# Nanobody recognition of a Tequatrovirus homing endonuclease

Target, the homing endonuclease or a domain of it: MKKYFTIYKTEILNLKTGIKKYYYGRHITNNINDSYVGSGNYIERVKVSNDHILSKTVLEVFDNYDKMVQAEILYIMAGKLKYGKNCVNLSYGGGG

Starting nanobody, numbered sequentially along the chain: QVQLVESGGGLVQTGDSLRLSCAASGRTSIVLSMGWFRQAPGKERELVAAISIASGSTYYADFAKGRFTISRDNAKNMLYLRMSSLKPEDTAVYYCAAGLFPTYSSREEDYDYWGQGTQVTVSS

The two are predicted to dock like this:
């Protein structure tokens, strides 16, 4: 089975407020179309909420782990610059 | 926080070549992707070519493949589009765009900074 080193974006729509938030992460998978949407603290809380819709988009695929981890840092930095407080990443990546 | 200024447009003949330039200034260190878009009269703005600053990877729309070349001079913060074998249907306003994310996109909403555009007119 081929292993994919991916960077993804999860969009989180709050149905009560209409506010959309964004999460950027890395995901290693043998199925690029799997249902994975993230595993950070914020993601885990909203996944069980009937008031939120989450959708994942795979943004980039790499051929090795180190390129993926370095890219994750750049995507999170970009997300924070573009979306401010609506980018819900707590750290700049690299560690999980 | 990033300003983009295009230049190099003009009136040319069918078959001619032309190089467009885009000067980036301001907080350019946050720019991780750049691209050229064009908008012909009565049409939607469309991607022509794009480049990832981090990887150097390039993308070309089908109409541009084999005729147009995107390139960047990192030291001068310049983006270029060399267009050859120009046709009347290439007549459009050409826009430079810059994005915060490291990969390129064909969607204009994924680019955060835009130039004012430069007119290219190709006569038959």
């Amino acid at each position: 089975m081929k292993k994919y080193f991916t960077i993804y974006k999860t969009e989180i729509l709050n149905l009560k407020t209409g506010i959309k938030k964004y999460y950027y992460g890395r995901h290693i998978t043998n199925n690029i179309n799997d249902s994975y949407v993230g595993s950070g603290n914020y993601i885990e809380r909203v996944k069980v909420s009937n008031d939120h819709i989450l959708s994942k988009t795979v943004l980039e695929v790499f051929d090795n782990y180190d390129k993926m981890v370095q890219a994750e840092i750049l995507y999170i930095m970009a997300g924070k610059l573009k979306y401010g407080k609506n980018c819900v990443n707590l750290s700049y990546g690299g560690g999980g | 926080q990033v300003q983009l200024v295009e230049s190099g447009g003009g009136l040319v003949q069918t078959g001619d070549s032309l190089r467009l330039s885009c000067a980036a200034s301001g907080r350019t260190s946050i720019v991780l992707s750049m691209g050229w878009f064009r908008q012909a009269p009565g049409k939607e703005r469309e991607l022509v070519a794009a480049i990832s600053i981090a990887s150097g990877s390039t993308y070309y729309a089908d109409f541009a493949k084999g005729r147009f070349t995107i390139s960047r001079d990192n030291a001068k913060n310049m983006l270029y589009l060399r267009m050859s074998s120009l046709k009347p249907e290439d007549t459009a306003v050409y826009y430079c765009a810059a994005g915060l994310f490291p990969t390129y996109s064909s969607r204009e909403e994924d680019y955060d900074y835009w130039g004012q555009g430069t007119q290219v007119t190709v006569s038959s």

All structures, and all verdicts on whether binding grows, fades or holds, come from computation rather than measurement.

## Trial 1: S55Q/P102F

With S55Q/P102F, predicted binding is much stronger. In CDR2, S55 has no steady contact, whereas Q55 hydrogen-bonds to the target backbone at V61 and D63 and rests against F62, D63 and K67. In CDR3, P102 touches the target's helical L74 and Y75, while F102 lies against E60 on a strand.

The pose shifts, bringing binder L32 to target Y75, S52 into a hydrogen bond with E60, and A54 to F62. Engaging the strand plausibly explains the gain, though neither substitution is isolated. This variant becomes the parent sequence.

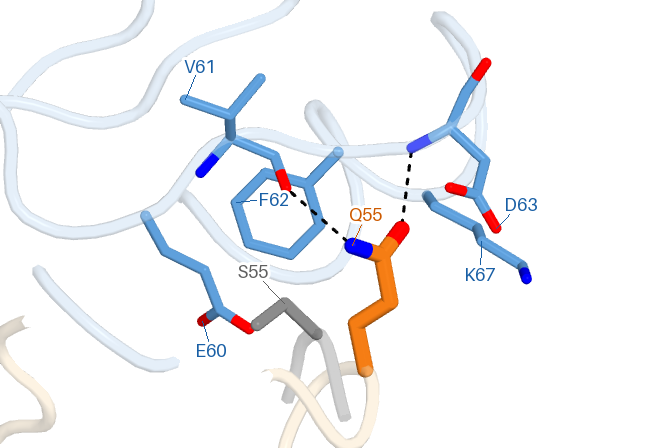
S55Q near target E60, V61, F62, D63 and K67, with the old binder laid onto the new pose (old side chain gray, new orange, target blue). Throughout, dashed lines are the polar contacts of just the one model drawn; some don't hold up in repeat predictions, and the text doesn't count them.

## Trial 2: F102W

F102W is expected to hurt. The larger ring still meets target E60, but binder S57 loses its hydrogen bond and packing there. In these surroundings, the extra bulk may unsettle neighboring residues. The parent sequence stays.

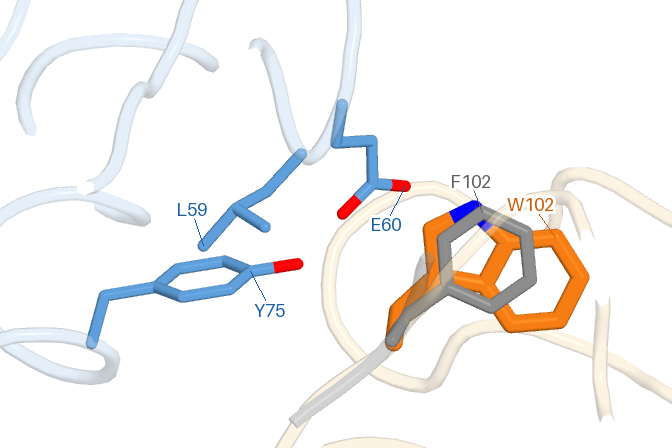
F102W with target L59, E60 and Y75.

## Trial 3: F102R/D112E

Predicted binding falls sharply with F102R/D112E. In the parent sequence, F102 leans on target E60 and CDR3's D112 only grazes K82. Both replacements look complementary in charge, yet the variant cannot be placed reliably. Charge pairing may be a poor substitute for the ring's packing.

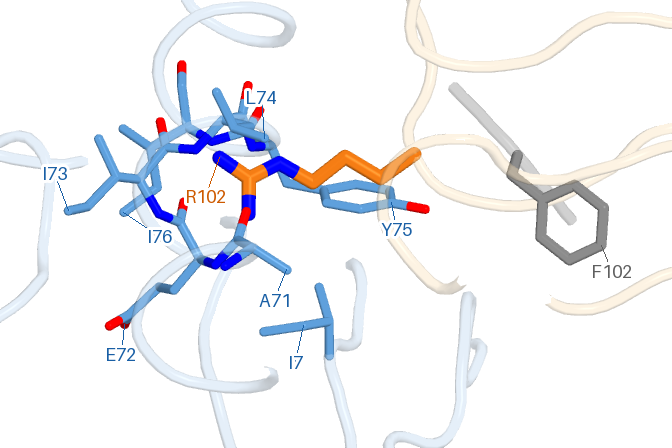
F102R laid onto the parent pose, near target I7 and A71 through I76.

## Trial 4: A54D/Y104F

A54D/Y104F is expected to hurt badly. A54 normally touches target F62, while CDR3's Y104 lies along L59 and E60 and hydrogen-bonds to the V61 backbone. No dependable pose emerges. Either placing a charge against an aromatic ring or removing the tyrosine hydroxyl could be responsible.

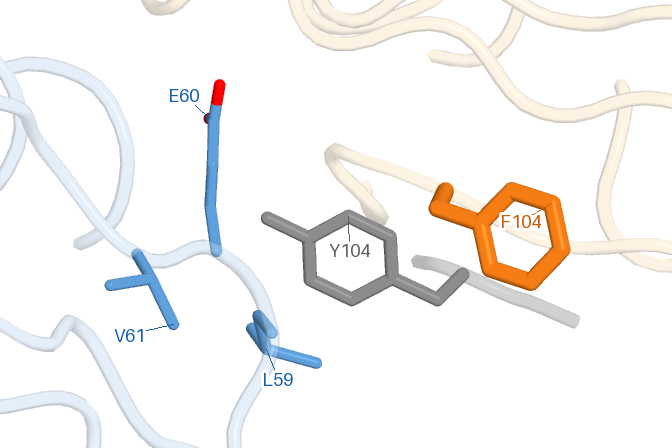
Y104F laid onto the parent pose, beside target L59, E60 and V61.

## Trial 5: Q55I/Y104V

Q55I/Y104V makes predicted binding far weaker. Both original residues hydrogen-bond to the target backbone at V61, and Q55 also does so at D63. Branched hydrocarbon side chains cannot supply such bonds, which may be why the binder finds no convincing position.

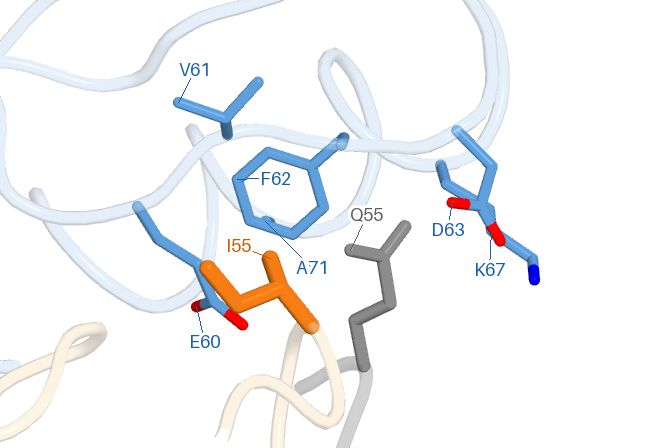
Q55I laid onto the parent pose, near target E60 through D63, K67 and A71.

## Trial 6: S52E/L100E

A large loss is predicted for S52E/L100E. CDR2's S52 hydrogen-bonds to target E60, and CDR3's L100 sits against L81 and K82. The new pose is uncertain, but glutamate at 52 would probably repel E60, and glutamate at 100 would trade a greasy contact for a charge that prefers water.

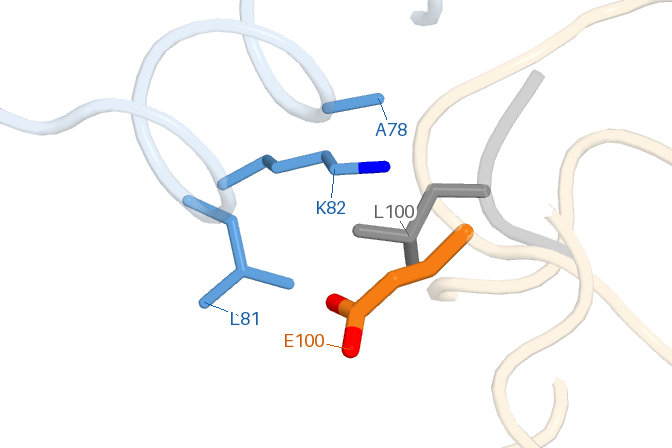
L100E laid onto the parent pose, beside target A78, L81 and K82.

## Trial 7: T103A/Y104H

With T103A/Y104H, predicted binding is again much weaker, and no reliable complex forms. T103 only brushes target L59, so suspicion falls on losing Y104. Histidine can hydrogen-bond, but may be too short to reach the V61 backbone.

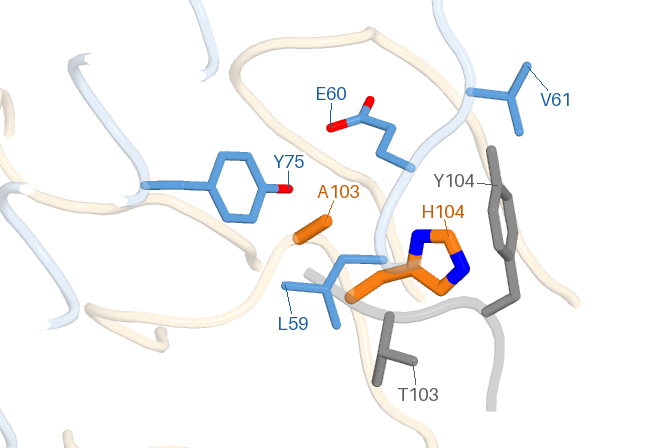
Y104H and T103A laid onto the parent pose, near target L59, E60, V61 and Y75.

## Trial 8: A54S/Q55S/T103Y

A54S/Q55S/T103Y is expected to hurt greatly. Both serines touch target F62 and hydrogen-bond to E60, and Y103 makes fuller contact with L59. However, Q55's backbone bonds to V61 and D63 disappear, binder S57 leaves E60, and Y104 leaves L59. The new bonds apparently do not make up for the losses.

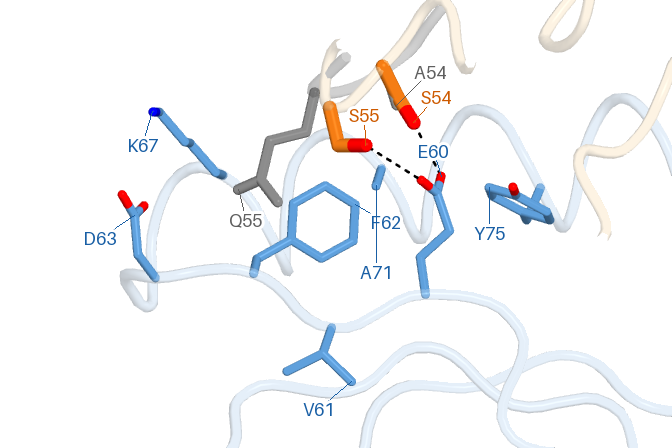
Q55S and A54S near target E60 through D63, K67, A71 and Y75.

## Trial 9: S57R/F102I

Predicted binding drops steeply for S57R/F102I. Both original residues contact target E60, with CDR2's S57 supplying a hydrogen bond. The variant has no trustworthy pose. Arginine may be too bulky despite its favorable charge, or isoleucine may be unable to replace a flat ring.

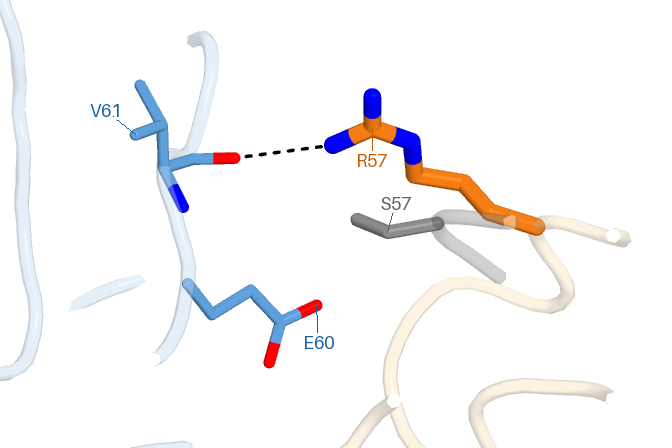
S57R with target E60 and V61.

## Trial 10: I30L/F101M/Y104R

I30L/F101M/Y104R weakens predicted binding. In CDR1, L30 preserves the contact with target L81. In CDR3, M101 retains Y24, Y75 and A78 but gives up G79, K82 and Y83. R104 merely skims the strand, without the bond to V61, and binder S57 loses E60. The loosened hold on the strand is a likely cause.

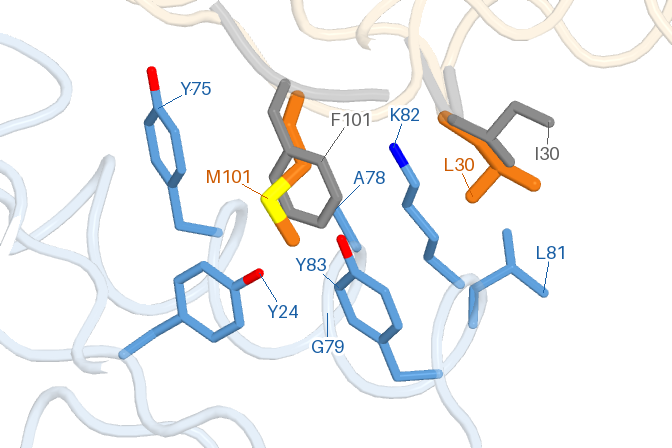
F101M and I30L near target Y24, Y75, A78, G79, L81, K82 and Y83.

## Trial 11: L100V/F101L/D112E

L100V/F101L/D112E is expected to hurt. The shorter V100 touches target A78 instead of L81 and K82, L101 loses G79, K82 and Y83, and binder Q55 releases K67. E112 gains a salt bridge with K82, but this does not appear to offset the other changes.

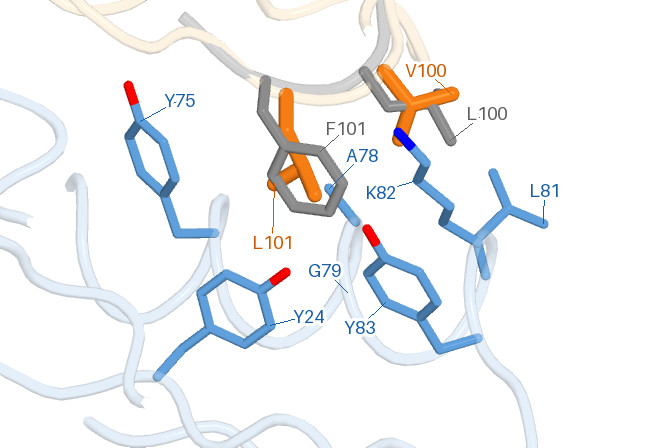
F101L and L100V near target Y24, Y75, A78, G79, L81, K82 and Y83.

## Trial 12: L100F/F101P/D112L

For L100F/F101P/D112L, predicted binding is far weaker. The original residues all lie near target K82, with L100 and F101 covering the helix. The pose is now unresolved. Proline may distort CDR3, phenylalanine may crowd the helix, and leucine removes a charge complementary to K82. The design from trial 1 remains the parent sequence.

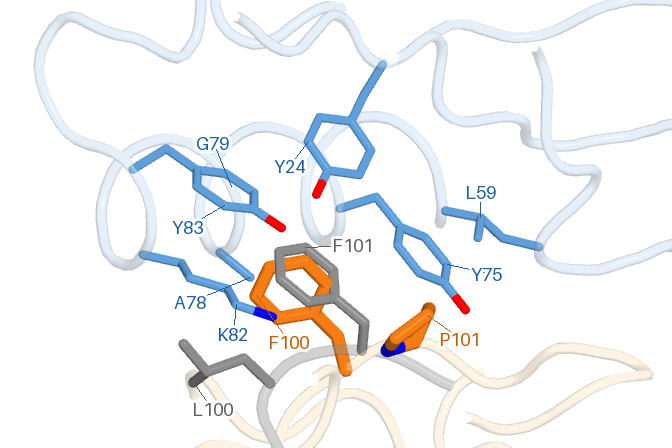
F101P and L100F near target Y24, L59, Y75, A78, G79, K82 and Y83.

## Trial 13: I30V/F101A/F102W

I30V/F101A/F102W is expected to help. V30 contacts target M77 and A78 in place of L81. A101 keeps only Y75 from phenylalanine's broad footprint, while W102 stays on E60 and hydrogen-bonds to Y75 through its own backbone. Binder Q55 gains packing and a hydrogen bond at E60, losing K67 and its bond to D63, and S57 loses its bond to E60.

Tryptophan alone was unfavorable in trial 2, so its effect seems to depend on context: the smaller residues at 30 and 101 may let the loops settle differently. All three substitutions enter the parent sequence.

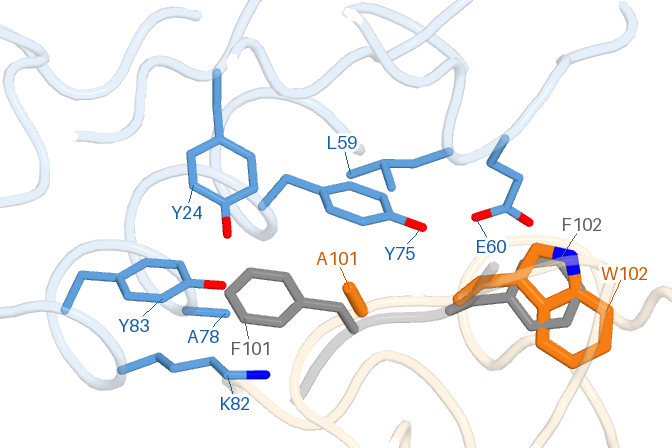
F101A and F102W near target Y24, L59, E60, Y75, A78, K82 and Y83.

## Trial 14: L32F/Q55T

L32F/Q55T brings a large fall in predicted binding. CDR1's L32 nestles against target L74 and Y75, while Q55 bonds to E60 and the V61 backbone. The variant cannot be positioned with confidence. Phenylalanine could overfill the helix contact, and threonine may lack glutamine's reach.

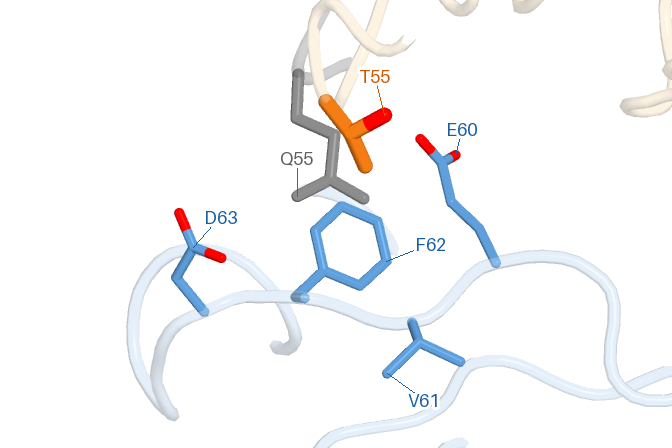
Q55T laid onto the parent pose, beside target E60, V61, F62 and D63.

## Trial 15: R27Y/Y113W

Predicted binding is weaker with R27Y/Y113W. CDR1's Y27 contacts target L81 as arginine did, and CDR3's W113 remains marginal there. Binder V30 gains L81 while L100 loses it, and Q55 exchanges E60 for a backbone bond to D63. These mixed shifts offer no clear explanation.

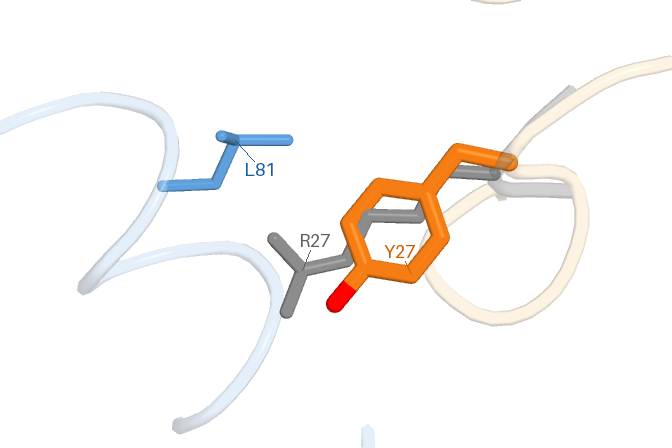
R27Y beside target L81.

## Trial 16: R27K

R27K leaves predicted binding essentially unchanged. Lysine keeps the positive charge but only grazes target L81, suggesting that arginine's contact contributes little. The parent sequence retains R27.

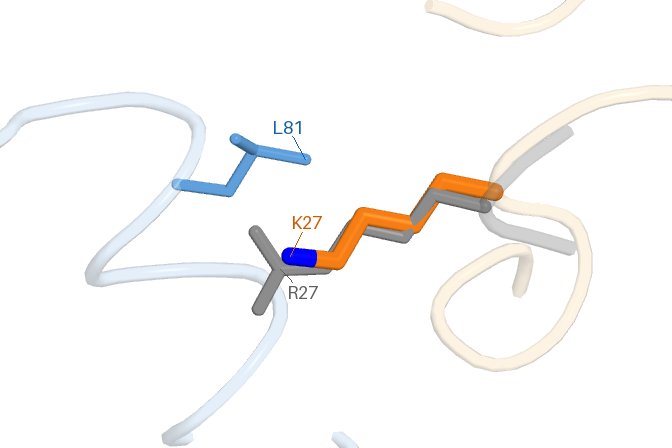
R27K beside target L81.

## Trial 17: A54L

A54L is expected to help. Alanine touches only target F62, whereas leucine also reaches A71 on the helix. The longer nonpolar side chain probably fills a hydrophobic space between strand and helix, and the substitution is kept.

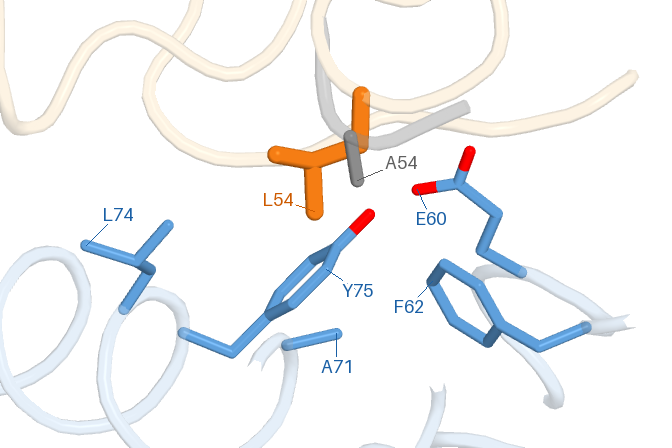
A54L near target E60, F62, A71, L74 and Y75.

## What the target wants

The best design carries I30V/A54L/S55Q/F101A/P102W. Its modelled interface is confident, and its predicted binding is far stronger than that of the starting nanobody.

Final sequence: QVQLVESGGGLVQTGDSLRLSCAASGRTSVVLSMGWFRQAPGKERELVAAISILQGSTYYADFAKGRFTISRDNAKNMLYLRMSSLKPEDTAVYYCAAGLAWTYSSREEDYDYWGQGTQVTVSS

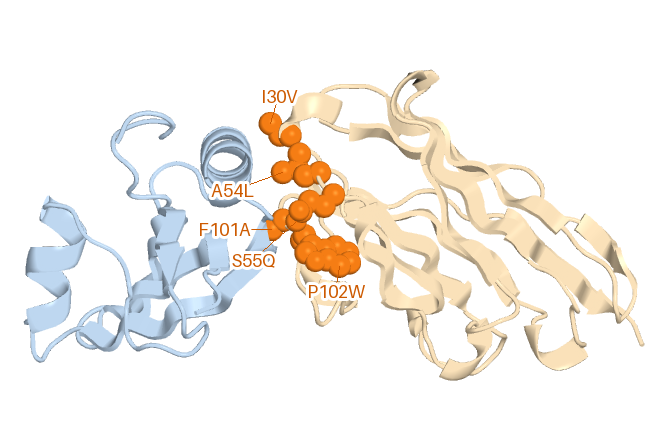
The final complex, with the target pale blue, the binder pale orange and side chains that differ from the start as orange spheres.

The predictions favor a binder that grips both strand and helix. Along the strand, they favor neutral hydrogen-bonding side chains: serine at binder position 52 for target E60, glutamine at 55 for E60 and the V61 backbone, and tyrosine at 104 for that same backbone. Position 102 suits an aromatic ring against E60, with tryptophan favored in the company of V30 and A101.

On the helix, they favor small or medium nonpolar residues: V30 against target M77 and A78, L32 against L74 and Y75, A101 against Y75, and L100 against A78, L81 and K82. Leucine at 54 spans F62 and A71, and the acidic D112 pairs with K82.

The predictions disfavor replacing binder Q55 or Y104, placing acids at 52, 54 or 100, introducing arginine near target E60, and putting proline at 101. These warnings come from combined substitutions, so the blame carried by any single residue remains an inference.